# Mutating an antibody Fv against an SCP-2 sterol transfer family protein

The target is an SCP-2 sterol transfer family protein from Micromonospora: MADPIAEFFTALTLRHDTAVRKITGTIRCDLVADGRIEYWFVDIKDGDMDVSREKRDADCLIRADKTLFRRFVTGEGNAMVAWLGYRIYIAGRTDLFRAFERLFPGPVGARDPRNLAGGPGSLAR

The starting Fv, numbered sequentially along each chain: VH: QVQLVESGGVVVQPGGSLRLSCAASGFTFSYSAMHWVRQAPGKGLEWVSLIMNSGGSTHYSDSVKGRFTISRDNSKNSLYLQMNSLRTEDTALYYCAKENDDRDYGEWFDAWGQGTLVTVSS VL: QSVLTQPPSASGTPGQRVTISCSGSSAYIGLFFINWYQHLPGTAPKLLIYSNSNRPSGVPDRFSGSKSGTSASLAISGLQSEDEADYYCAAAGKFNSPVFGGGTKLTVL

Modelled complex:
């Protein structure tokens, strides 16, 4: 069975999605499983995306349970709903998360963030 | 083998300034993020600030933000904390702490100094 | 203001098993690893458990850590007089800065 998380991230370098066309910034995804953190680093420059395993600070941190994140990349879950339900942690530039979330595959009609109302806060101030 | 030695703690008046130092040895200093942690009399440990291994990224607790500045000199294996606009609640034993280099299992402090005492009083 | 709550004290007699709890007040604590530090006043704090349950080299296996959801526990089996110390749980993340529990003073009777 292929790793759908790795497939999602490696495919980003080939995408020219309108959701990120005018976006510049960095995102680090911390995927937590089995006492470990799996890191994915996405560097977005005017919509062009480079992906690495870099562990440095990013403009936006996304931390999530790896099993839950797998559901986002397979279209079996909604990241905006998870954020509003306090199941994922977002820190830094939340505008980058909103743009990035649109890159997940989704069920028909499920992806308008305006239908979910504002985002929750961080772990601590 | 890893050693962290803080210095510079003295008695100072409210509103004053003070610079703490931490001398590091026994590891490659430039590979590690470094932190300050303090303990006020009769209180627990409180995280104060961090600086990433290159010095390019810094973070502060809300209680010190805007008043304290963390810095490092990797050529001298030294960590610093510049403390301005000191308040009586800043009275504490200040520890230098080293973060682990490998982050695959998260972040923790794998080495600590003995601390330097800062007393802010009239 | 502490995100992590510990009992202020615990006690036991030599040979007993003692547990120290660490309860997170934020839903996000489930996404962060819990570390434990042993602190004898007048000395440097010492790492006891990292990443919820791992012991660094040199820590006896009678110390163990666990975490479930937003709650964590440090267990000390075969309690010894030298275990009398302060114990802190901590959660560490880059953007949210490490936070410490309030600490637990363990007395060995």
């Amino acid at each position: 069975m292929a790793d759908p998380i790795a497939e999602f991230f490696t495919a980003l370098t080939l995408r020219h999605d309108t959701a990120v066309r005018k976006i510049t910034g960095t995102i680090r995804c911390d995927l937590v499983a089995d006492g470990r953190i799996e890191y994915w680093f996405v560097d977005i420059k005017d919509g062009d995306m480079d992906v690495s395993r870099e562990k440095r600070d990013a403009d936006c941190l996304i931390r999530a349970d790896k099993t839950l994140f797998r559901r986002f990349v397979t279209g079996e879950g909604n990241a905006m709903v998870a954020w509003l339900g306090y199941r994922i942690y977002i820190a830094g530039r939340t505008d980058l998360f909103r743009a990035f979330e649109r890159l997940f595959p989704g069920p028909v009609g499920a992806r308008d963030p305006r239908n979910l109302a504002g985002g929750p806060g961080s772990l601590a101030r | 083998q890893v050693q962290l030695v803080e210095s510079g703690g003295v008695v100072v008046q409210p509103g004053g300034s003070l610079r703490l130092s931490c001398a590091a040895s026994g590891f490659t200093f430039s590979y590690s993020a470094m932190h300050w942690v303090r303990q006020a009399p009769g209180k627990g440990l409180e995280w104060v600030s961090l600086i990433m291994n290159s010095g390019g990224s810094t973070h502060y607790s809300d209680s010190v933000k805007g008043r304290f500045t963390i810095s490092r000199d990797n050529s001298k294996n030294s960590l610093y904390l510049q403390m301005n606009s000191l308040r009586t609640e800043d009275t504490a034993l200040y520890y230098c702490a080293k973060e682990n280099d490998d982050r695959d299992y998260g972040e923790w402090f794998d080495a600590w100094g003995q601390g330097t005492l800062v007393t802010v009083s009239s | 203001q502490s995100v992590l709550t510990q009992p202020p004290s615990a006690s036991g007699t030599p040979g007993q098993r003692v547990t120290i709890s660490c309860s997170g007040s934020s839903a996000y604590i489930g996404l962060f690893f819990i570390n434990w530090y042993q602190h004898l006043p007048g000395t440097a704090p010492k790492l006891l458990i990292y990443s919820n349950s791992n012991r660094p080299s040199g820590v006896p296996d009678r110390f163990s850590g666990s975490k479930s959801g937003t709650s964590a526990s440090l267990a000390i089996s075969g309690l010894q007089s030298e275990d009398e110390a302060d114990y802190y749980c901590a959660a560490a993340g880059k953007f949210n800065s490490p936070v410490f529990g309030g600490g637990t003073k363990l007395t060995v009777l």

All structures and outcomes here are computed predictions, not measurements.

## Trial 1: heavy-chain H59R

Q: Is heavy-chain H59R predicted to hurt binding?

A: No, predicted binding is essentially unchanged. In CDR-H2, H59 hydrogen-bonds to target D57, and arginine makes a salt bridge there instead. Either side chain seems to satisfy this loop aspartate, and the parent keeps its histidine.

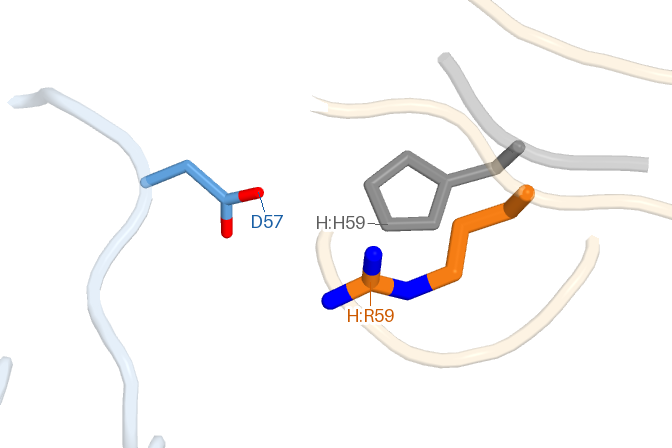
Heavy-chain H59R beside target D57, with the old side chain gray, the new one orange and the target blue. In every panel, a dashed line is a polar contact in that particular model; the text goes by what most predictions agree on, which may be fewer bonds.

## Trial 2: heavy-chain S54V

Q: How would you rate heavy-chain S54V?

A: Beneficial, the prediction says. This CDR-H2 serine has no consistent partner, whereas valine rests against target R56. The nonpolar stem of an arginine probably gives valine a surface to bury. The mutant becomes the parent.

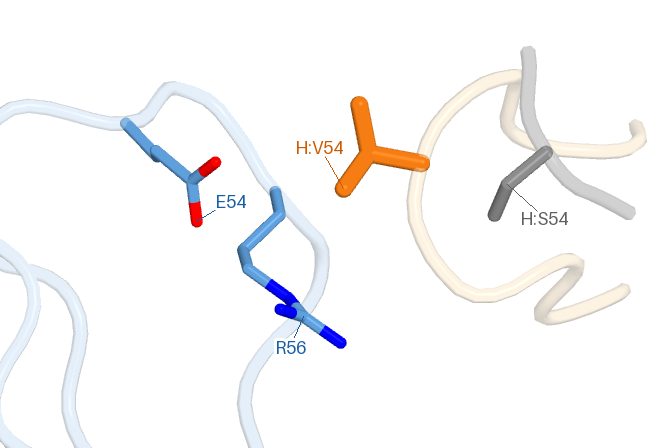
Heavy-chain S54V with target E54 and R56, the old binder laid onto the new pose.

## Trial 3: light-chain S51K

Q: Is the interaction likely to be reinforced by light-chain S51K?

A: No, it is predicted to be undermined, so serine stays. Both residues only graze target G35 from CDR-L2, and the contacts leave the loss unexplained.

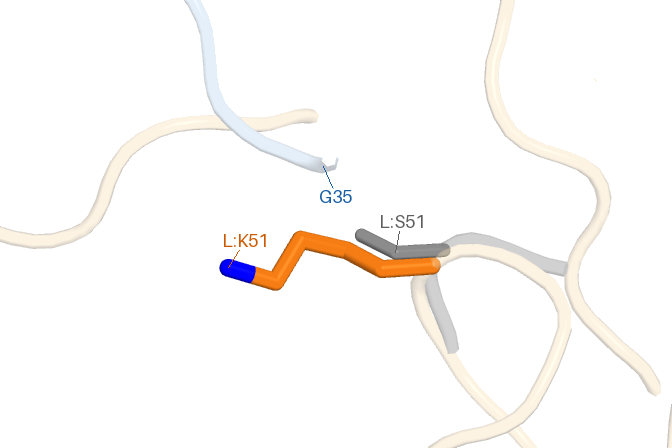
Light-chain S51K beside target G35.

## Trial 4: heavy-chain R103I and light-chain L31E

Q: Will the modelled target be held less tightly after heavy-chain R103I and light-chain L31E?

A: Yes, far less tightly, with no reliable pose predicted, and the pair is dropped. In the parent, heavy-chain R103 in CDR-H3 only brushes target I37, Y39 and R53. Light-chain L31 in CDR-L1 nestles against target R63, A64, D65, I88 and Y89, with a backbone hydrogen bond to R63. Glutamate may fit poorly there, near D65, but neither mutation is tested alone.

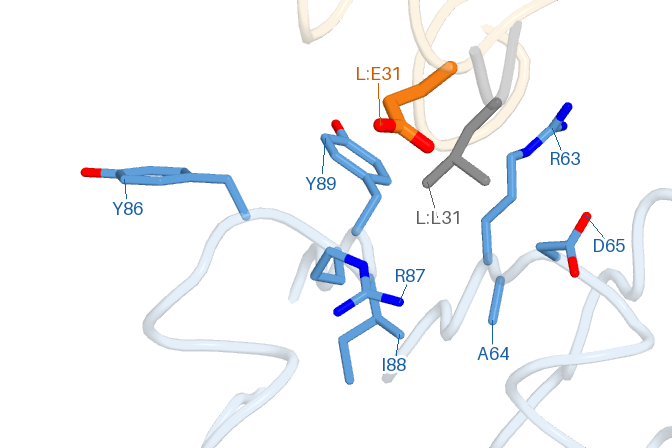
Light-chain L31E laid onto the parent's pose, with target R63 to D65 and Y86 to Y89.

## Trial 5: heavy-chain Y105I, light-chain Y28E and F32H

Q: Would heavy-chain Y105I with light-chain Y28E and F32H be a step backward?

A: Yes, predicted binding worsens sharply, and the parent stands. Heavy-chain Y105 lies against target R36. In CDR-L1, light-chain Y28 covers target Y86, I88 and Y89, while F32 meets R63 and Y89. The mutant cannot be placed with confidence. More polar residues may suit that aromatic patch poorly, though the blame cannot be divided.

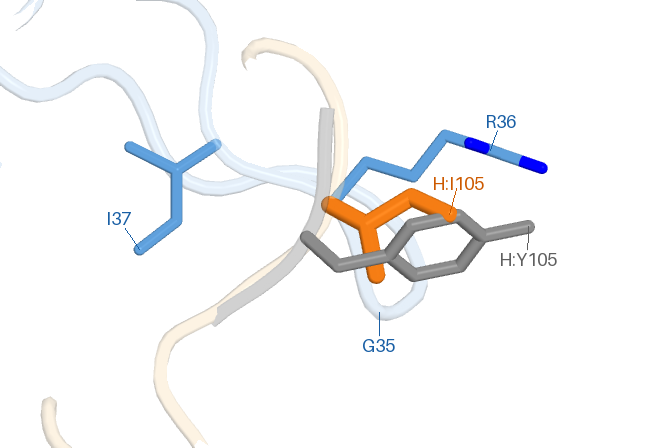
Heavy-chain Y105I near target G35, R36 and I37.

## Trial 6: heavy-chain G106R and E107W

Q: Are heavy-chain G106R and E107W expected to hurt binding?

A: Yes, badly: the model finds no convincing complex, and both are discarded. In CDR-H3, G106 skims target I37. E107 leans on I37 and forms a salt bridge with target R63, despite the nearby acid of target D30. Tryptophan cannot make that bridge, and two bulky newcomers could crowd the loop.

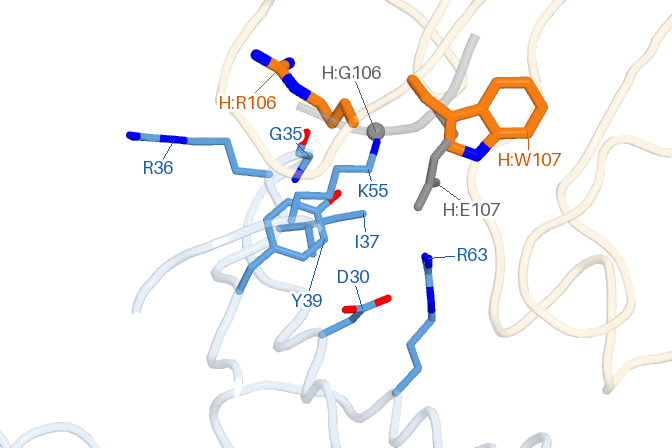
Heavy-chain G106R and E107W laid onto the parent's pose, with target D30, I37 and R63 among the residues drawn.

## Trial 7: heavy-chain R103K and D104N, light-chain F32V

Q: What is your verdict on heavy-chain R103K and D104N with light-chain F32V?

A: Very harmful, most likely, as no dependable pose is predicted. The parent is kept. Its heavy-chain R103 and D104 make only glancing contact around target I37, while light-chain F32 sits against target R63 and Y89. Losing that ring is a plausible cause, but so is removing a negative charge near target R36.

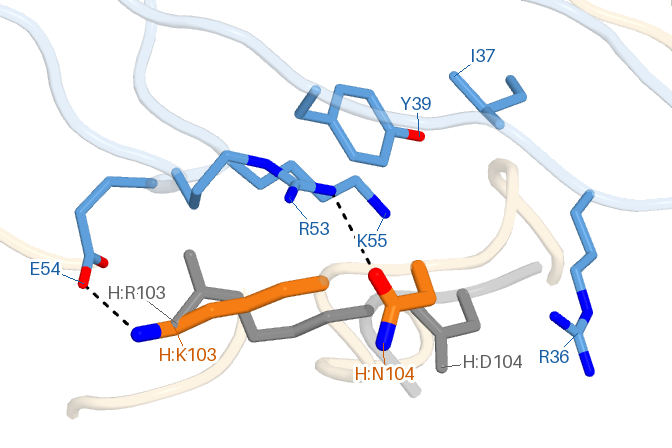
Heavy-chain R103K and D104N near target R36, I37, Y39 and R53 to K55.

## Trial 8: heavy-chain G55Q, light-chain Y28R and L31M

Q: Are heavy-chain G55Q and light-chain Y28R and L31M likely to strengthen the interaction?

A: No, it is predicted to be severely weakened, with the pose left uncertain, so none is kept. Heavy-chain G55 in CDR-H2 just reaches target R56. Light-chain Y28 and L31 share the patch at target I88 and Y89. Methionine is still nonpolar, so shape may matter here, although either accompanying mutation could be responsible.

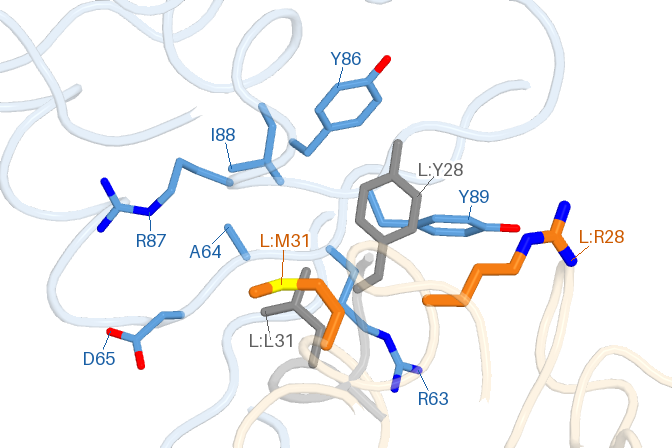
Light-chain Y28R and L31M with target R63 to D65 and Y86 to Y89.

## Trial 9: heavy-chain G55S and Y105F

Q: Will the predicted grip loosen after heavy-chain G55S and Y105F?

A: Yes, greatly, and the parent stays. The changes look mild: a small side chain appears beside target R56, and the ring against target R36 loses its hydroxyl. Yet no trustworthy pose emerges, and the contacts do not say why. Both replacements of G55 have accompanied large losses, so CDR-H2 may need glycine's backbone freedom, though neither is isolated.

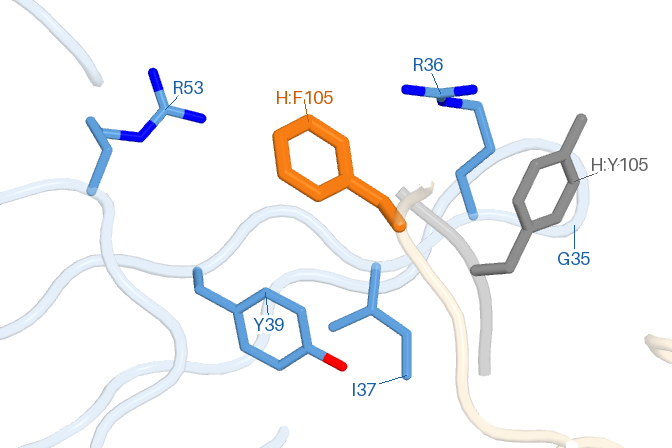
Heavy-chain Y105F near target G35 to I37, Y39 and R53.

## Trial 10: heavy-chain M52Y and light-chain N96D

Q: Would heavy-chain M52Y and light-chain N96D set this binder back?

A: No, they are a large predicted step forward and enter the parent. In CDR-H2, heavy-chain M52 contacts target R56, and tyrosine spans both R56 and D57. In CDR-L3, light-chain N96 hydrogen-bonds to target R28. Aspartate turns this into a salt bridge and also touches target K55, though it lies near the acidic D30. Light-chain F95 gains contact with target L61 too. Broader coverage and charge pairing could both contribute.

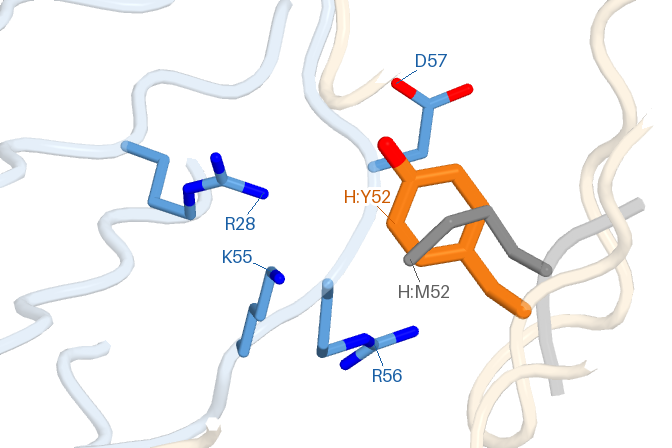
Heavy-chain M52Y with target R28, K55, R56 and D57.

## Trial 11: heavy-chain R103E, light-chain F33P and N54R

Q: Do heavy-chain R103E and light-chain F33P and N54R hurt predicted binding?

A: No, they help, and all are carried forward. Heavy-chain position 103 has no persistent contact before or after. Light-chain F33 in CDR-L1 covers target V32, G35, R36 and I37, while proline keeps only G35 and I37. In CDR-L2, light-chain N54 has no regular partner, whereas arginine lies against target R36 despite their matching charges. Light-chain L31 also loses target Y89. These contacts do not readily explain the gain, and no single mutation can claim it.

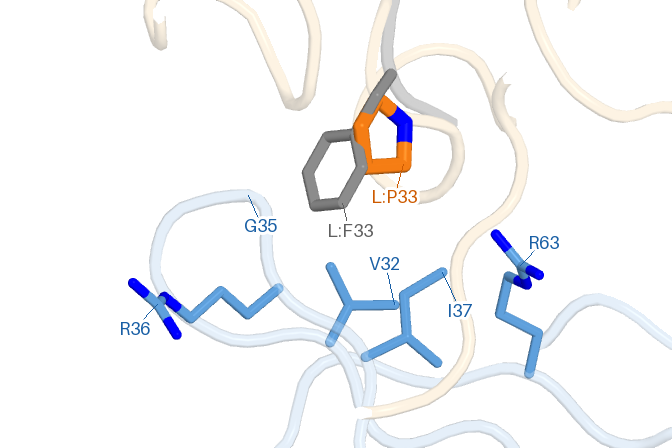
Light-chain F33P with target V32, G35, R36, I37 and R63.

## Trial 12: light-chain S51D and F95N

Q: How do light-chain S51D and F95N rate?

A: Harmful, by prediction, so the parent is retained. S51 now hydrogen-bonds to the backbone of target G35, and aspartate keeps the contact but loses the bond. F95 in CDR-L3 covers target L61, A91 and G92, which asparagine hardly reaches. Elsewhere, light-chain A27 and Y28 lose target Y86, and Y28 also loses I88. Heavy-chain E107 nears target D30 and light-chain D96 nears target D57, acid against acid. Giving up nonpolar contact and a hydrogen bond probably lets the interface slip.

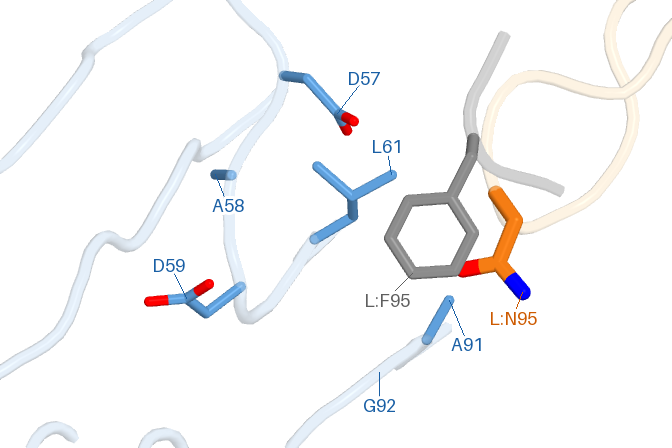
Light-chain F95N with target D57 to D59, L61, A91 and G92.

## Trial 13: heavy-chain S57Y and E107G, light-chain R54F

Q: Is the interaction likely to be bolstered by heavy-chain S57Y and E107G with light-chain R54F?

A: No, it is predicted to suffer heavily, with no credible pose, and the set is rejected. In the parent, heavy-chain S57 in CDR-H2 hydrogen-bonds to target D57, heavy-chain E107 pairs with target R63, and light-chain R54 rests on target R36. As in trial 6, a large loss accompanies removal of the E107 salt bridge, which is suggestive but not proof.

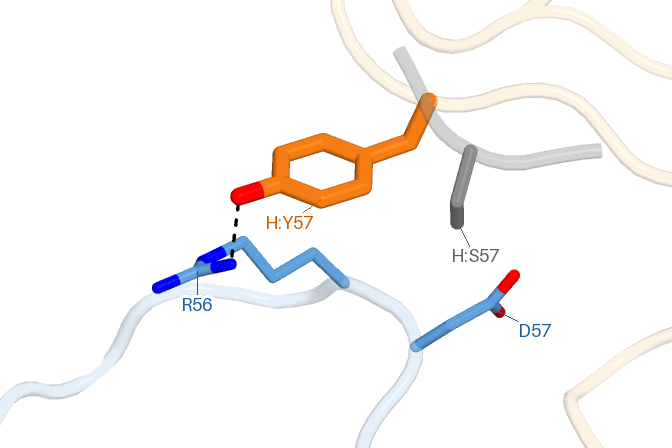
Heavy-chain S57Y beside target R56 and D57.

## Trial 14: heavy-chain V54I and Y105Q

Q: Will the target be bound less tightly after heavy-chain V54I and Y105Q?

A: No, about equally tightly in the model, and the parent remains. Isoleucine keeps valine's contact with target R56 and adds target E54. Y105 now lies against target Y39 and K55, and glutamine retains only Y39. The effects may cancel, or both may be small. In this parent, the ring appears dispensable.

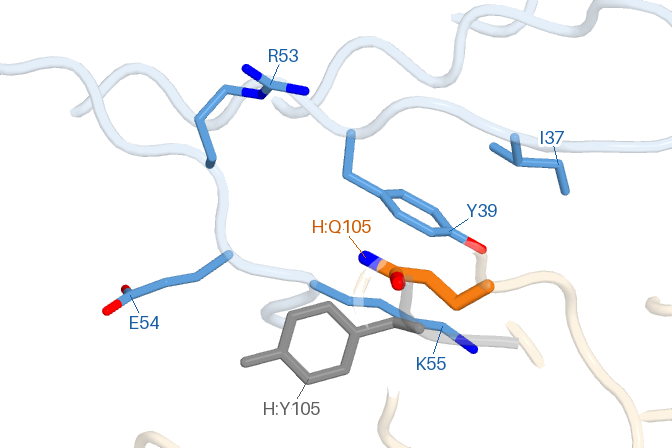
Heavy-chain Y105Q with target I37, Y39 and R53 to K55.

## What this target wants

The best design comes from trial 11 and is predicted to bind far better than the start, with a confidently modelled interface. It carries heavy-chain M52Y, S54V and R103E, and light-chain F33P, N54R and N96D.

Its sequence is: VH: QVQLVESGGVVVQPGGSLRLSCAASGFTFSYSAMHWVRQAPGKGLEWVSLIYNVGGSTHYSDSVKGRFTISRDNSKNSLYLQMNSLRTEDTALYYCAKENDDEDYGEWFDAWGQGTLVTVSS VL: QSVLTQPPSASGTPGQRVTISCSGSSAYIGLFPINWYQHLPGTAPKLLIYSNSRRPSGVPDRFSGSKSGTSASLAISGLQSEDEADYYCAAAGKFDSPVFGGGTKLTVL

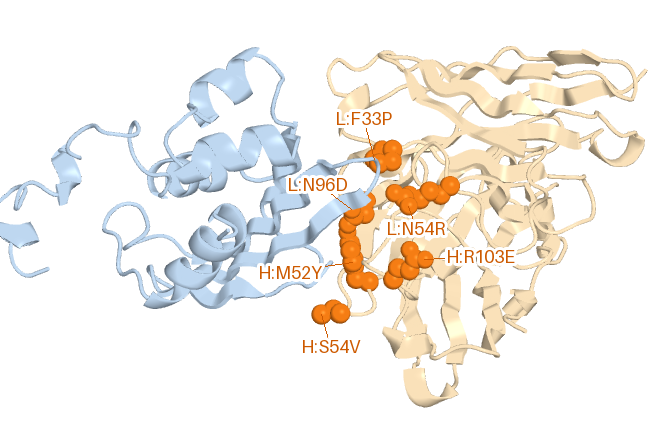
The final complex, with the target pale blue, the binder pale orange and the mutated side chains as orange spheres.

At the target's R56 and D57 loop, the predictions favor nonpolar contact alongside hydrogen-bond donors. Heavy-chain Y52 and V54 supply the contact, and S57 and H59 the donors, with arginine doing as well at 59. Only S54V shows a gain on its own.

They favor acids facing the target's basic residues: light-chain D96 at R28, heavy-chain E107 at R63 and heavy-chain E99 at K55. They also favor keeping aromatic or nonpolar side chains at light-chain 28, 31, 32 and 95, across the surface running from target Y86 and Y89 to R63, L61 and A91.

The models argue against putting charged or polar residues on that surface, removing heavy-chain E107, or replacing heavy-chain G55, although this evidence comes from combined mutations. Beside target G35, they favor a small serine at light-chain 51, where lysine alone is enough to weaken predicted binding.